The binder, an antibody Fv, covers a surface made mostly of β-strands on primosomal replication protein N from Robbsia andropogonis, where greasy side chains lie among charged ones. Every structure here is predicted, and every binding outcome is inferred from those predictions rather than measured.

Target sequence: MNRLQLDGTVLERGTLRYTPAGVPVLDLKLHCVSEVEEAGFSRRVEVVVPARVAGGLTDALQRLALDRSMRFAGFLAPLKQQSRTLIFHITDLQDIV

Starting antibody: VH: EVQLVESGGGVVQPGRSLRLSCAASGFGFSFLDMHWVRQAPGKGLEWVAVITRDGSKKYYADSVKGRFTISRDNSKSTLYLQMNNLRAEDTAVYYCARKKLINSYYNGDYRVALDYWGQGTLVTVSS VL: QSVLTQPPSVSAAPGQKVTISCSGSSSNIGSKGVSWYQQLPGTAPKLLIYDNDDRDSGIPDRFSGSKSGTSATLGITGLQTGDEADYYCGTAYGSGYGAVFGGGTKLTVL

Here is the predicted structure of the unmutated complex.
């Protein structure tokens, strides 16, 4: 199973681009701040997560306010074949309230 | 895409004031500390000032303390530098720059790196 | 006069390796993360390295950083004529929110 869920905001958006097949792709950086417990210790974690969205969801993410908290769901994959860089591929987006 | 665009530079006489602006776009401005850095003609980089992401803390280089005021308006995604009592040695290109948000696993972050810079605005202080 | 000291210039031939040093103290390089910047002629600085040895996004791996004690080093391999620029080191300063830069090093590619 390769499923990831992150709560956060869009820190920055890349340029909208298209695959050879005409599928829209948008690269993003997500800002995620959390309090997590690990091995009995509480930690504050602040991360910038490189992310990508493709297809119809690109319209929603292009319009999303940069200060709006959202729940992002998707999976991890390499940036490209044989890359050590992991990208969070967003497949679903929900309001947190 | 991330953009920082400075404005408000020009030629002024010593003792006068000037207000610089930096318009930010393409990123969540309110999540990042912002800096001013200057470069006198033919010289190196000189840090000028920083303002924290929420505007609560401001720090200045000794060379400008008491004369310059950094501020921000997060609702307009704009950084400002109010420069009072200008001197000839303030002549420089002024850059706005944003602090890179470096992933942290601990509280406390004394790692300053400036990952995006504007193209700068020239301030010339001469009679 | 900078609290971070860099050589004023270095030079090397295309395809070769060069290093640029940055000397400081326990209160800056010794305890704080080091960043490196490239400034091509007539342009704004560009971040290369942060936190001593991490490359910023899009920076090729022929640029590298390291730190030992109170000194830091930028390494550039496979030199290209387009690498001819001024290079600055930087650290946090004062309260930890501010910054300080080295005096800069002019790299000439012969």

Antibody residues are marked HC (heavy chain) or LC (light chain) and numbered sequentially along each chain. Unmarked residues are the target's, and each mutant builds on the best design so far.

At the start, CDR-H1 lies against T9, L11 and H31, while CDR-H3 runs along R43 to V48. HC R53 forms a salt bridge with E46, and HC R98 with E12.

## Mutant 1: around E46

Is HC R53Y+L101N+S104I likely to gain or lose affinity? It is predicted to lose a great deal, and cannot be placed reliably on the target. The edits remove the charge that pairs with E46, make a hydrophobic contact with H31, E46 and V48 polar, and branch a residue whose backbone bonds to E46. Any of these could be responsible.

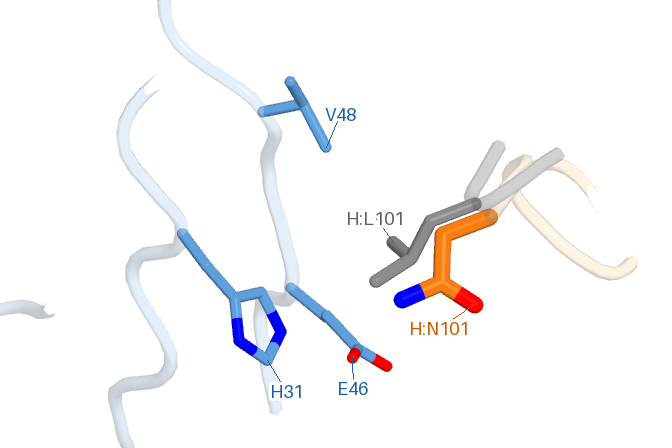
HC L101N overlaid on the earlier pose near H31, E46 and V48, with the old side chain gray, the new one orange and target residues blue. Dashes in these pictures mark polar contacts in a single prediction; the text follows the consensus of the predictions, so the two can differ.

## Mutant 2: all the heavy-chain CDRs

Would you keep HC L32F+R53K+S104R or drop it? Drop it, as predicted binding suffers. The pose is uncertain, so we can only speculate: phenylalanine may crowd L11, lysine may pair less well with E46, or the new arginine may repel nearby R44.

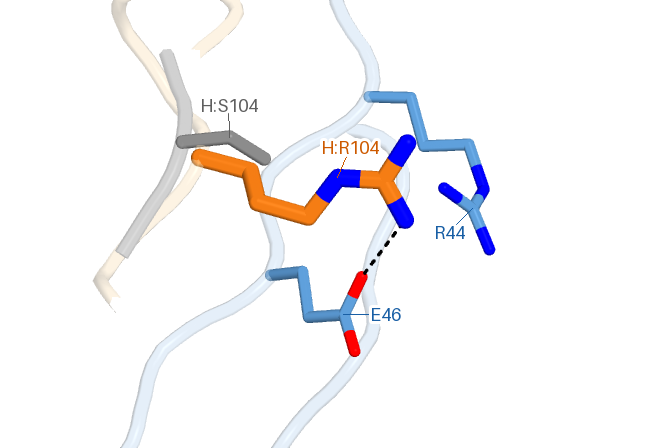
HC S104R beside R44 and E46.

## Mutant 3: CDR-H1 and CDR-H3

Would HC G28Q+F31K+Y105D strengthen the grip? Yes, modelled binding improves, and this becomes the best design so far.

HC G28 offered only a backbone hydrogen bond to L11. Glutamine keeps it, adds hydrogen bonds to T9 and the backbones of V10 and L66, and rests against L11 and L66. HC K31 gives up phenylalanine's contact with T9 but still meets L11 and H31. HC D105 trades tyrosine's bond to E38 and packing on R43 and V45 for a salt bridge with R43.

Meanwhile, HC S104 loses its backbone bond to E46, and HC L101 leaves H31. The glutamine looks useful, but the credit belongs to the set.

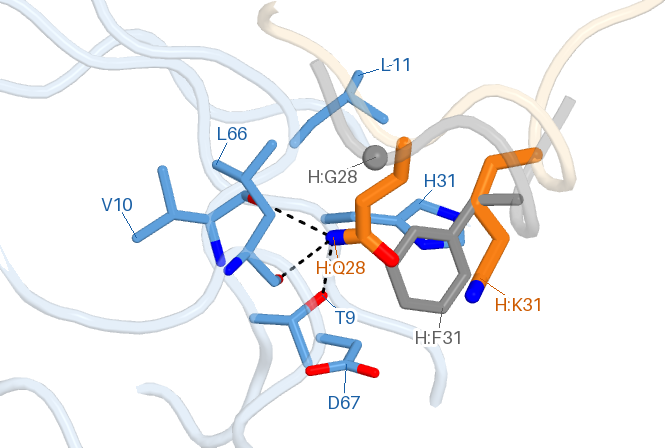
HC G28Q+F31K among T9, V10, L11, H31, L66 and D67.

## Mutant 4: position 27

Is binding lost with HC F27P? Yes, it is predicted to fall sharply, with no dependable pose. The phenylalanine sat against E12. Proline removes that ring and restricts the backbone, which may distort the loop just where HC Q28 meets the target.

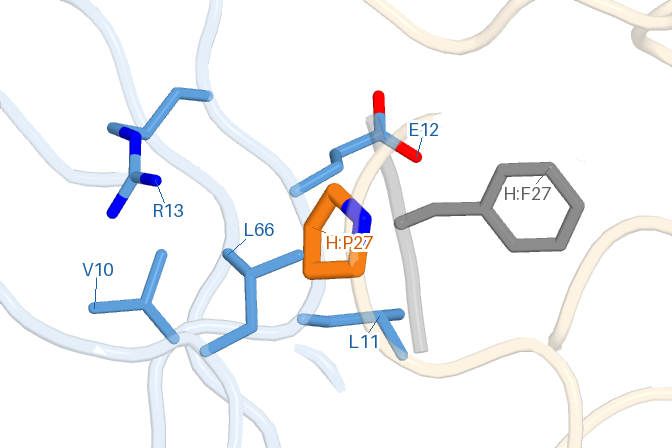
HC F27P overlaid on the earlier pose near L11, E12 and L66.

## Mutant 5: near E12 and E46

Is HC F27R+R98L+S104Y a worse binder than the best design so far? Yes, far worse by prediction, and its placement is unclear. Leucine cannot maintain the salt bridge from HC R98 to E12, the ring at HC 27 is gone again, and a bulky tyrosine replaces a serine that only grazed E46. Their effects cannot be separated.

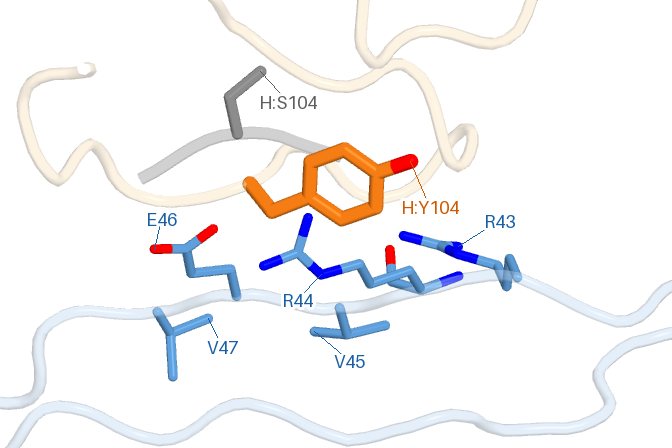
HC S104Y beside the stretch from R43 to V47.

## Mutant 6: position 101

How would HC L101F change the interaction? It is predicted to strengthen it greatly, so the edit is carried forward. Leucine lay against E46 and V48, and phenylalanine covers V47 too. A broad, flat ring plausibly fits this strand surface better. A salt bridge also appears between LC D54 and R84, so some benefit may be indirect.

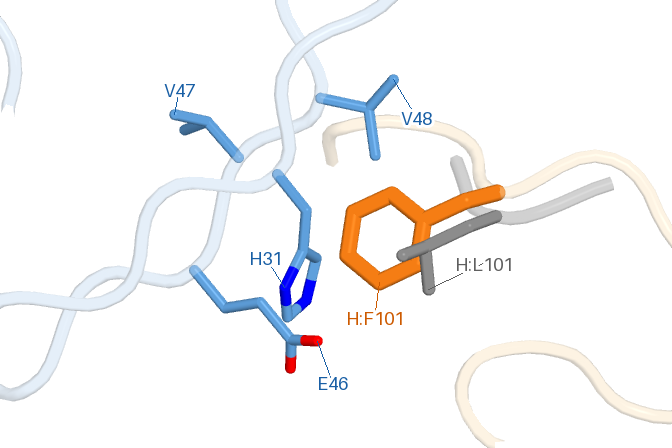
HC L101F with H31, E46, V47 and V48.

## Mutant 7: CDR-L2

Should we expect LC D54W to gain or lose affinity? Likely neither, so it is not adopted. The salt bridge to R84 gives way to tryptophan lying against R84 and T85. Arginine can partner either an acid or an aromatic ring, and here the exchange seems about even.

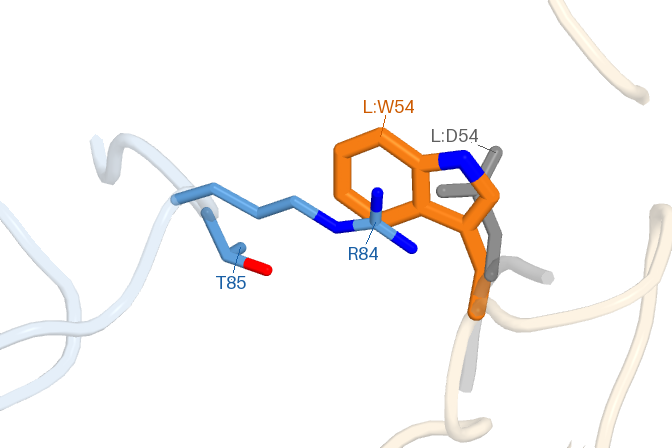
LC D54W next to R84 and T85.

## Mutant 8: position 31

Is HC K31I one to keep or drop? Either would do, since computed binding hardly shifts, and lysine stays. Both side chains lean on L11 and H31, suggesting that lysine contributes through its carbon chain more than its charge.

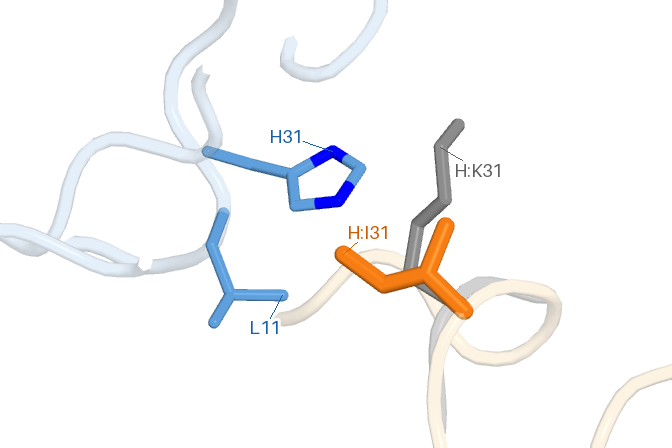
HC K31I against L11 and H31.

## Mutant 9: CDR-H1 and CDR-L2

Would HC G26Y+K31L with LC D54W tighten the hold? Yes, predicted binding strengthens, making this the new best design so far.

HC Y26, like the glycine before it, only brushes L11, E12, R13 and L66. HC L31 keeps lysine's partners, L11 and H31, while LC W54 replaces the R84 salt bridge with packing. The bridge from HC D105 to R43, which had lapsed, returns. The tryptophan was neutral alone, and these contacts don't single out a cause.

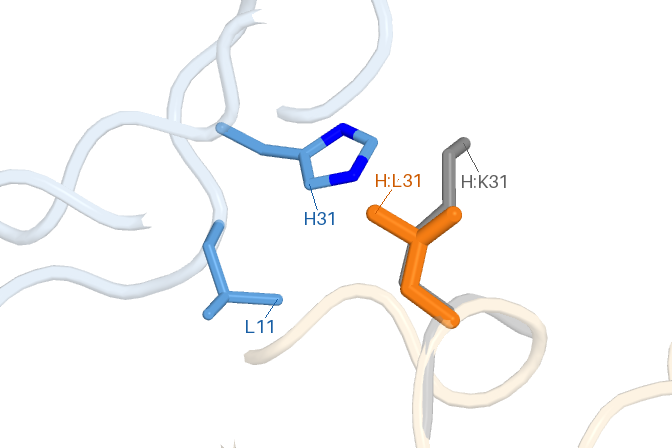
HC K31L against L11 and H31.

## Mutant 10: positions 31, 53 and 115

Does HC L31I+R53K+D115I cost binding? Yes, the predicted decline is large. Yet isoleucine still meets L11 and H31, and lysine still bridges to E46. HC I115 has no stable contact where aspartate skimmed K29. Elsewhere, HC L32 loses L11 and HC Y116 engages E12. Such modest changes explain the drop poorly, though HC D115 may help shape CDR-H3.

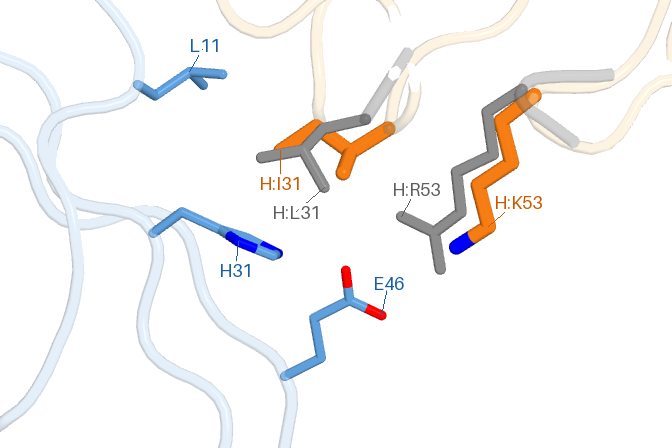
HC L31I+R53K with L11, H31 and E46.

## Mutant 11: positions 28, 31 and 101

Does HC Q28A+L31P+F101L bind worse than the best design so far? Yes, it is predicted to be much worse. Alanine retains the L11 contacts but loses glutamine's reach to T9, V10, L66 and D67. Proline scarcely meets L11 and H31, and HC L101 gives up V47 for H31. HC S104 regains its backbone bond to E46, but LC D53 and LC W54 both release R84. Reversing the helpful edit at HC 101 probably explains part of the loss.

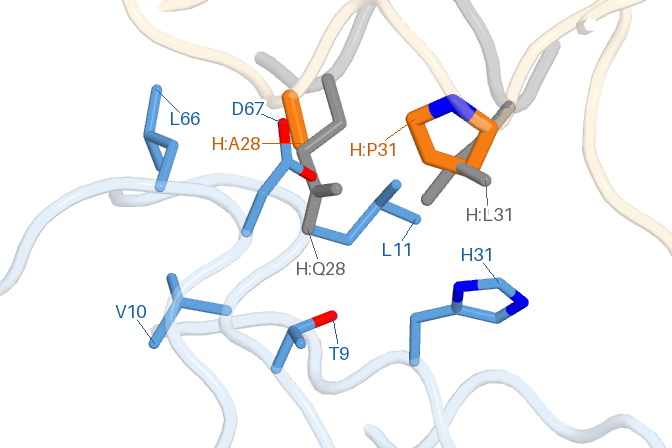
HC Q28A+L31P among T9, V10, L11, H31, L66 and D67.

## Mutant 12: CDR-H2 and CDR-H3

What would HC R53W+N103F+D115K do to the interaction? It is expected to weaken it severely, and no trustworthy pose emerges. Tryptophan cannot form the E46 salt bridge. HC N103 lay against V47 and bonded to the V48 backbone, a spot where phenylalanine may fit poorly. HC K115 also brings positive charge near K29.

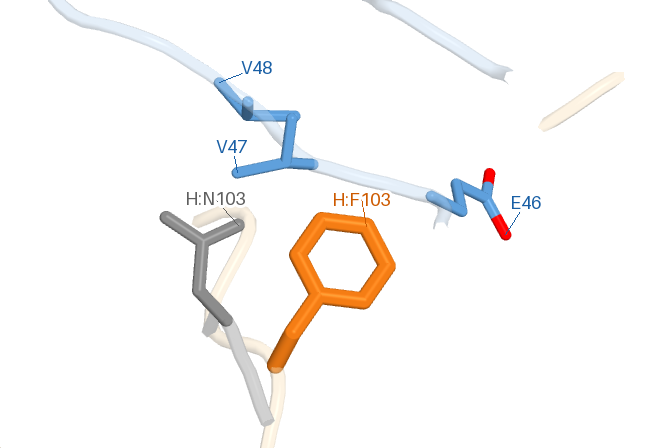
HC N103F overlaid on the earlier pose near E46, V47 and V48.

## Mutant 13: position 31 and the base of CDR-H3

Is affinity likely to rise or fall with HC L31V+D115Y+Y116R? It is predicted to fall steeply, despite new hydrogen bonds from HC Y115 to K29 and HC Q3 to E12. Valine still touches L11 and H31, but HC R116 finds no lasting partner where tyrosine brushed E12. HC V2 loses E12, and HC L32 loses L11. New polar contacts may not compensate for disturbed packing.

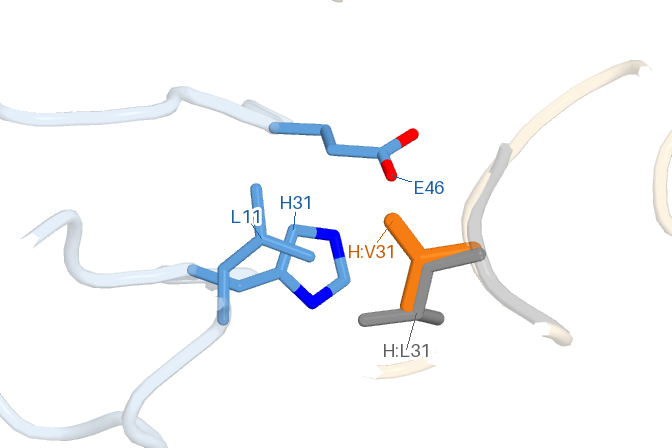
HC L31V with L11, H31 and E46.

## Mutant 14: position 27 again

Would you keep HC F27M? No, modelled binding suffers. Phenylalanine now only skims L11, E12 and L66, and methionine skims L11 and L66. The distant bridge from HC D105 to R43 also disappears. Together with the proline result, this suggests that the ring supports the shape of CDR-H1.

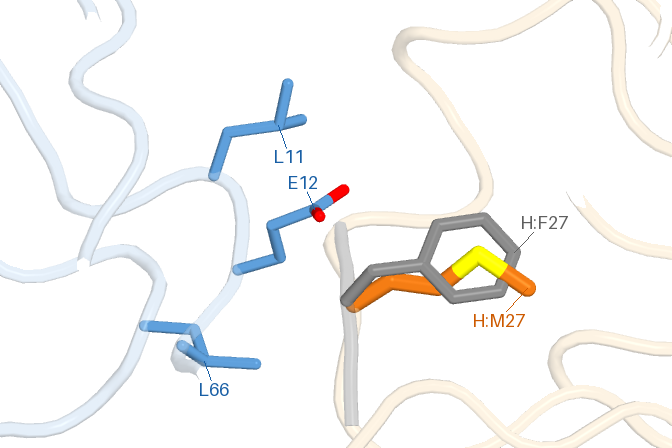
HC F27M near L11, E12 and L66.

## Mutant 15: position 101 again

Would HC F101I strengthen the grip? No, it is predicted to weaken it greatly. Isoleucine reaches only V48, leaving E46 and V47, while the contacts from HC L32 to L11 and HC D105 to R43 vanish. Since leucine also trails phenylalanine, this spot seems to need breadth as well as hydrophobicity.

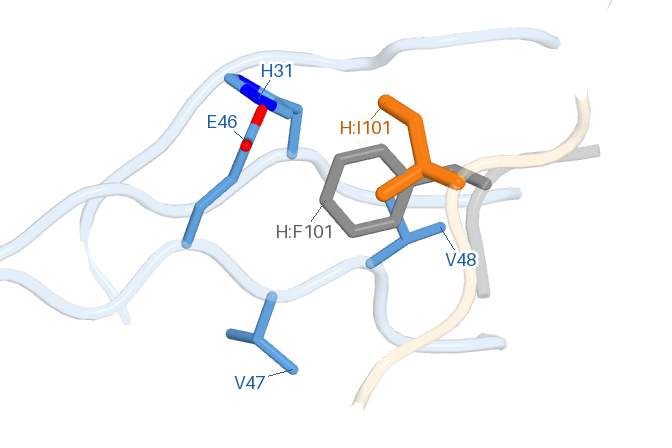
HC F101I with H31, E46, V47 and V48.

## Mutant 16: positions 28, 53 and 103

Is binding lost with HC Q28H+R53L+N103V? Yes, the predicted loss is large, and the pose is unresolved. Histidine may not reproduce glutamine's hydrogen bonds, leucine has no charge for E46, and valine lacks asparagine's amide near the V48 backbone. No edit can be blamed alone.

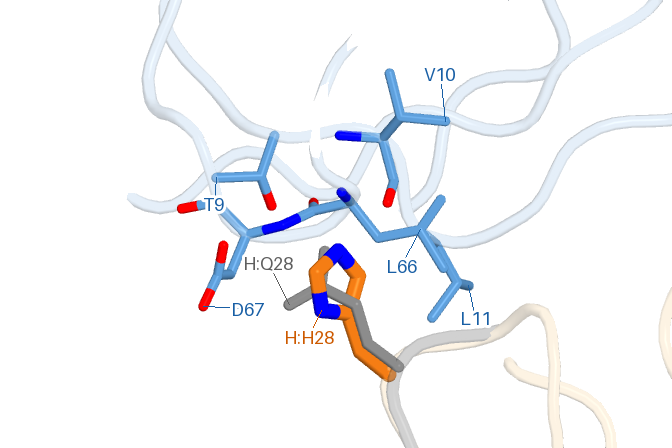
HC Q28H overlaid on the earlier pose near T9, V10, L11, L66 and D67.

## What this target wants

The best design overall is mutant 9, carrying HC G26Y+G28Q+F31L+L101F+Y105D and LC D54W. It has a confidently modelled interface and is predicted to bind far better than the start.

Final antibody: VH: EVQLVESGGGVVQPGRSLRLSCAASYFQFSLLDMHWVRQAPGKGLEWVAVITRDGSKKYYADSVKGRFTISRDNSKSTLYLQMNNLRAEDTAVYYCARKKFINSDYNGDYRVALDYWGQGTLVTVSS VL: QSVLTQPPSVSAAPGQKVTISCSGSSSNIGSKGVSWYQQLPGTAPKLLIYDNDWRDSGIPDRFSGSKSGTSATLGITGLQTGDEADYYCGTAYGSGYGAVFGGGTKLTVL

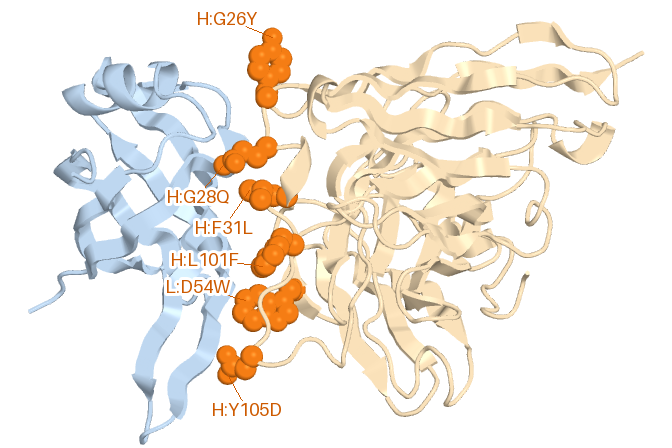
The final complex, with the target pale blue, the binder pale orange and side chains that differ from the start as orange spheres.

The predictions most clearly favor phenylalanine at HC 101, spread across E46, V47 and V48, and at HC 27, where it probably supports the loop. Around L11, they favor a long hydrogen-bonding glutamine at HC 28, though it was never tested alone, and carbon-rich side chains at HC 31 and HC 32. Lysine, isoleucine and leucine all appear workable at HC 31.

The favored design also matches charges: HC R53 with E46, HC R98 with E12, HC D105 with R43, LC D53 with R84 and LC D61 with K80. HC N103 bonds to the V48 backbone, and LC 54 can meet R84 with either an acid or a ring.

The predictions argue against giving up either phenylalanine. They also discourage replacing HC R53, R98, N103 or D115, although those changes were only tried alongside others. Even residues that hardly touch the target deserve care, since they may hold the binding loops in place.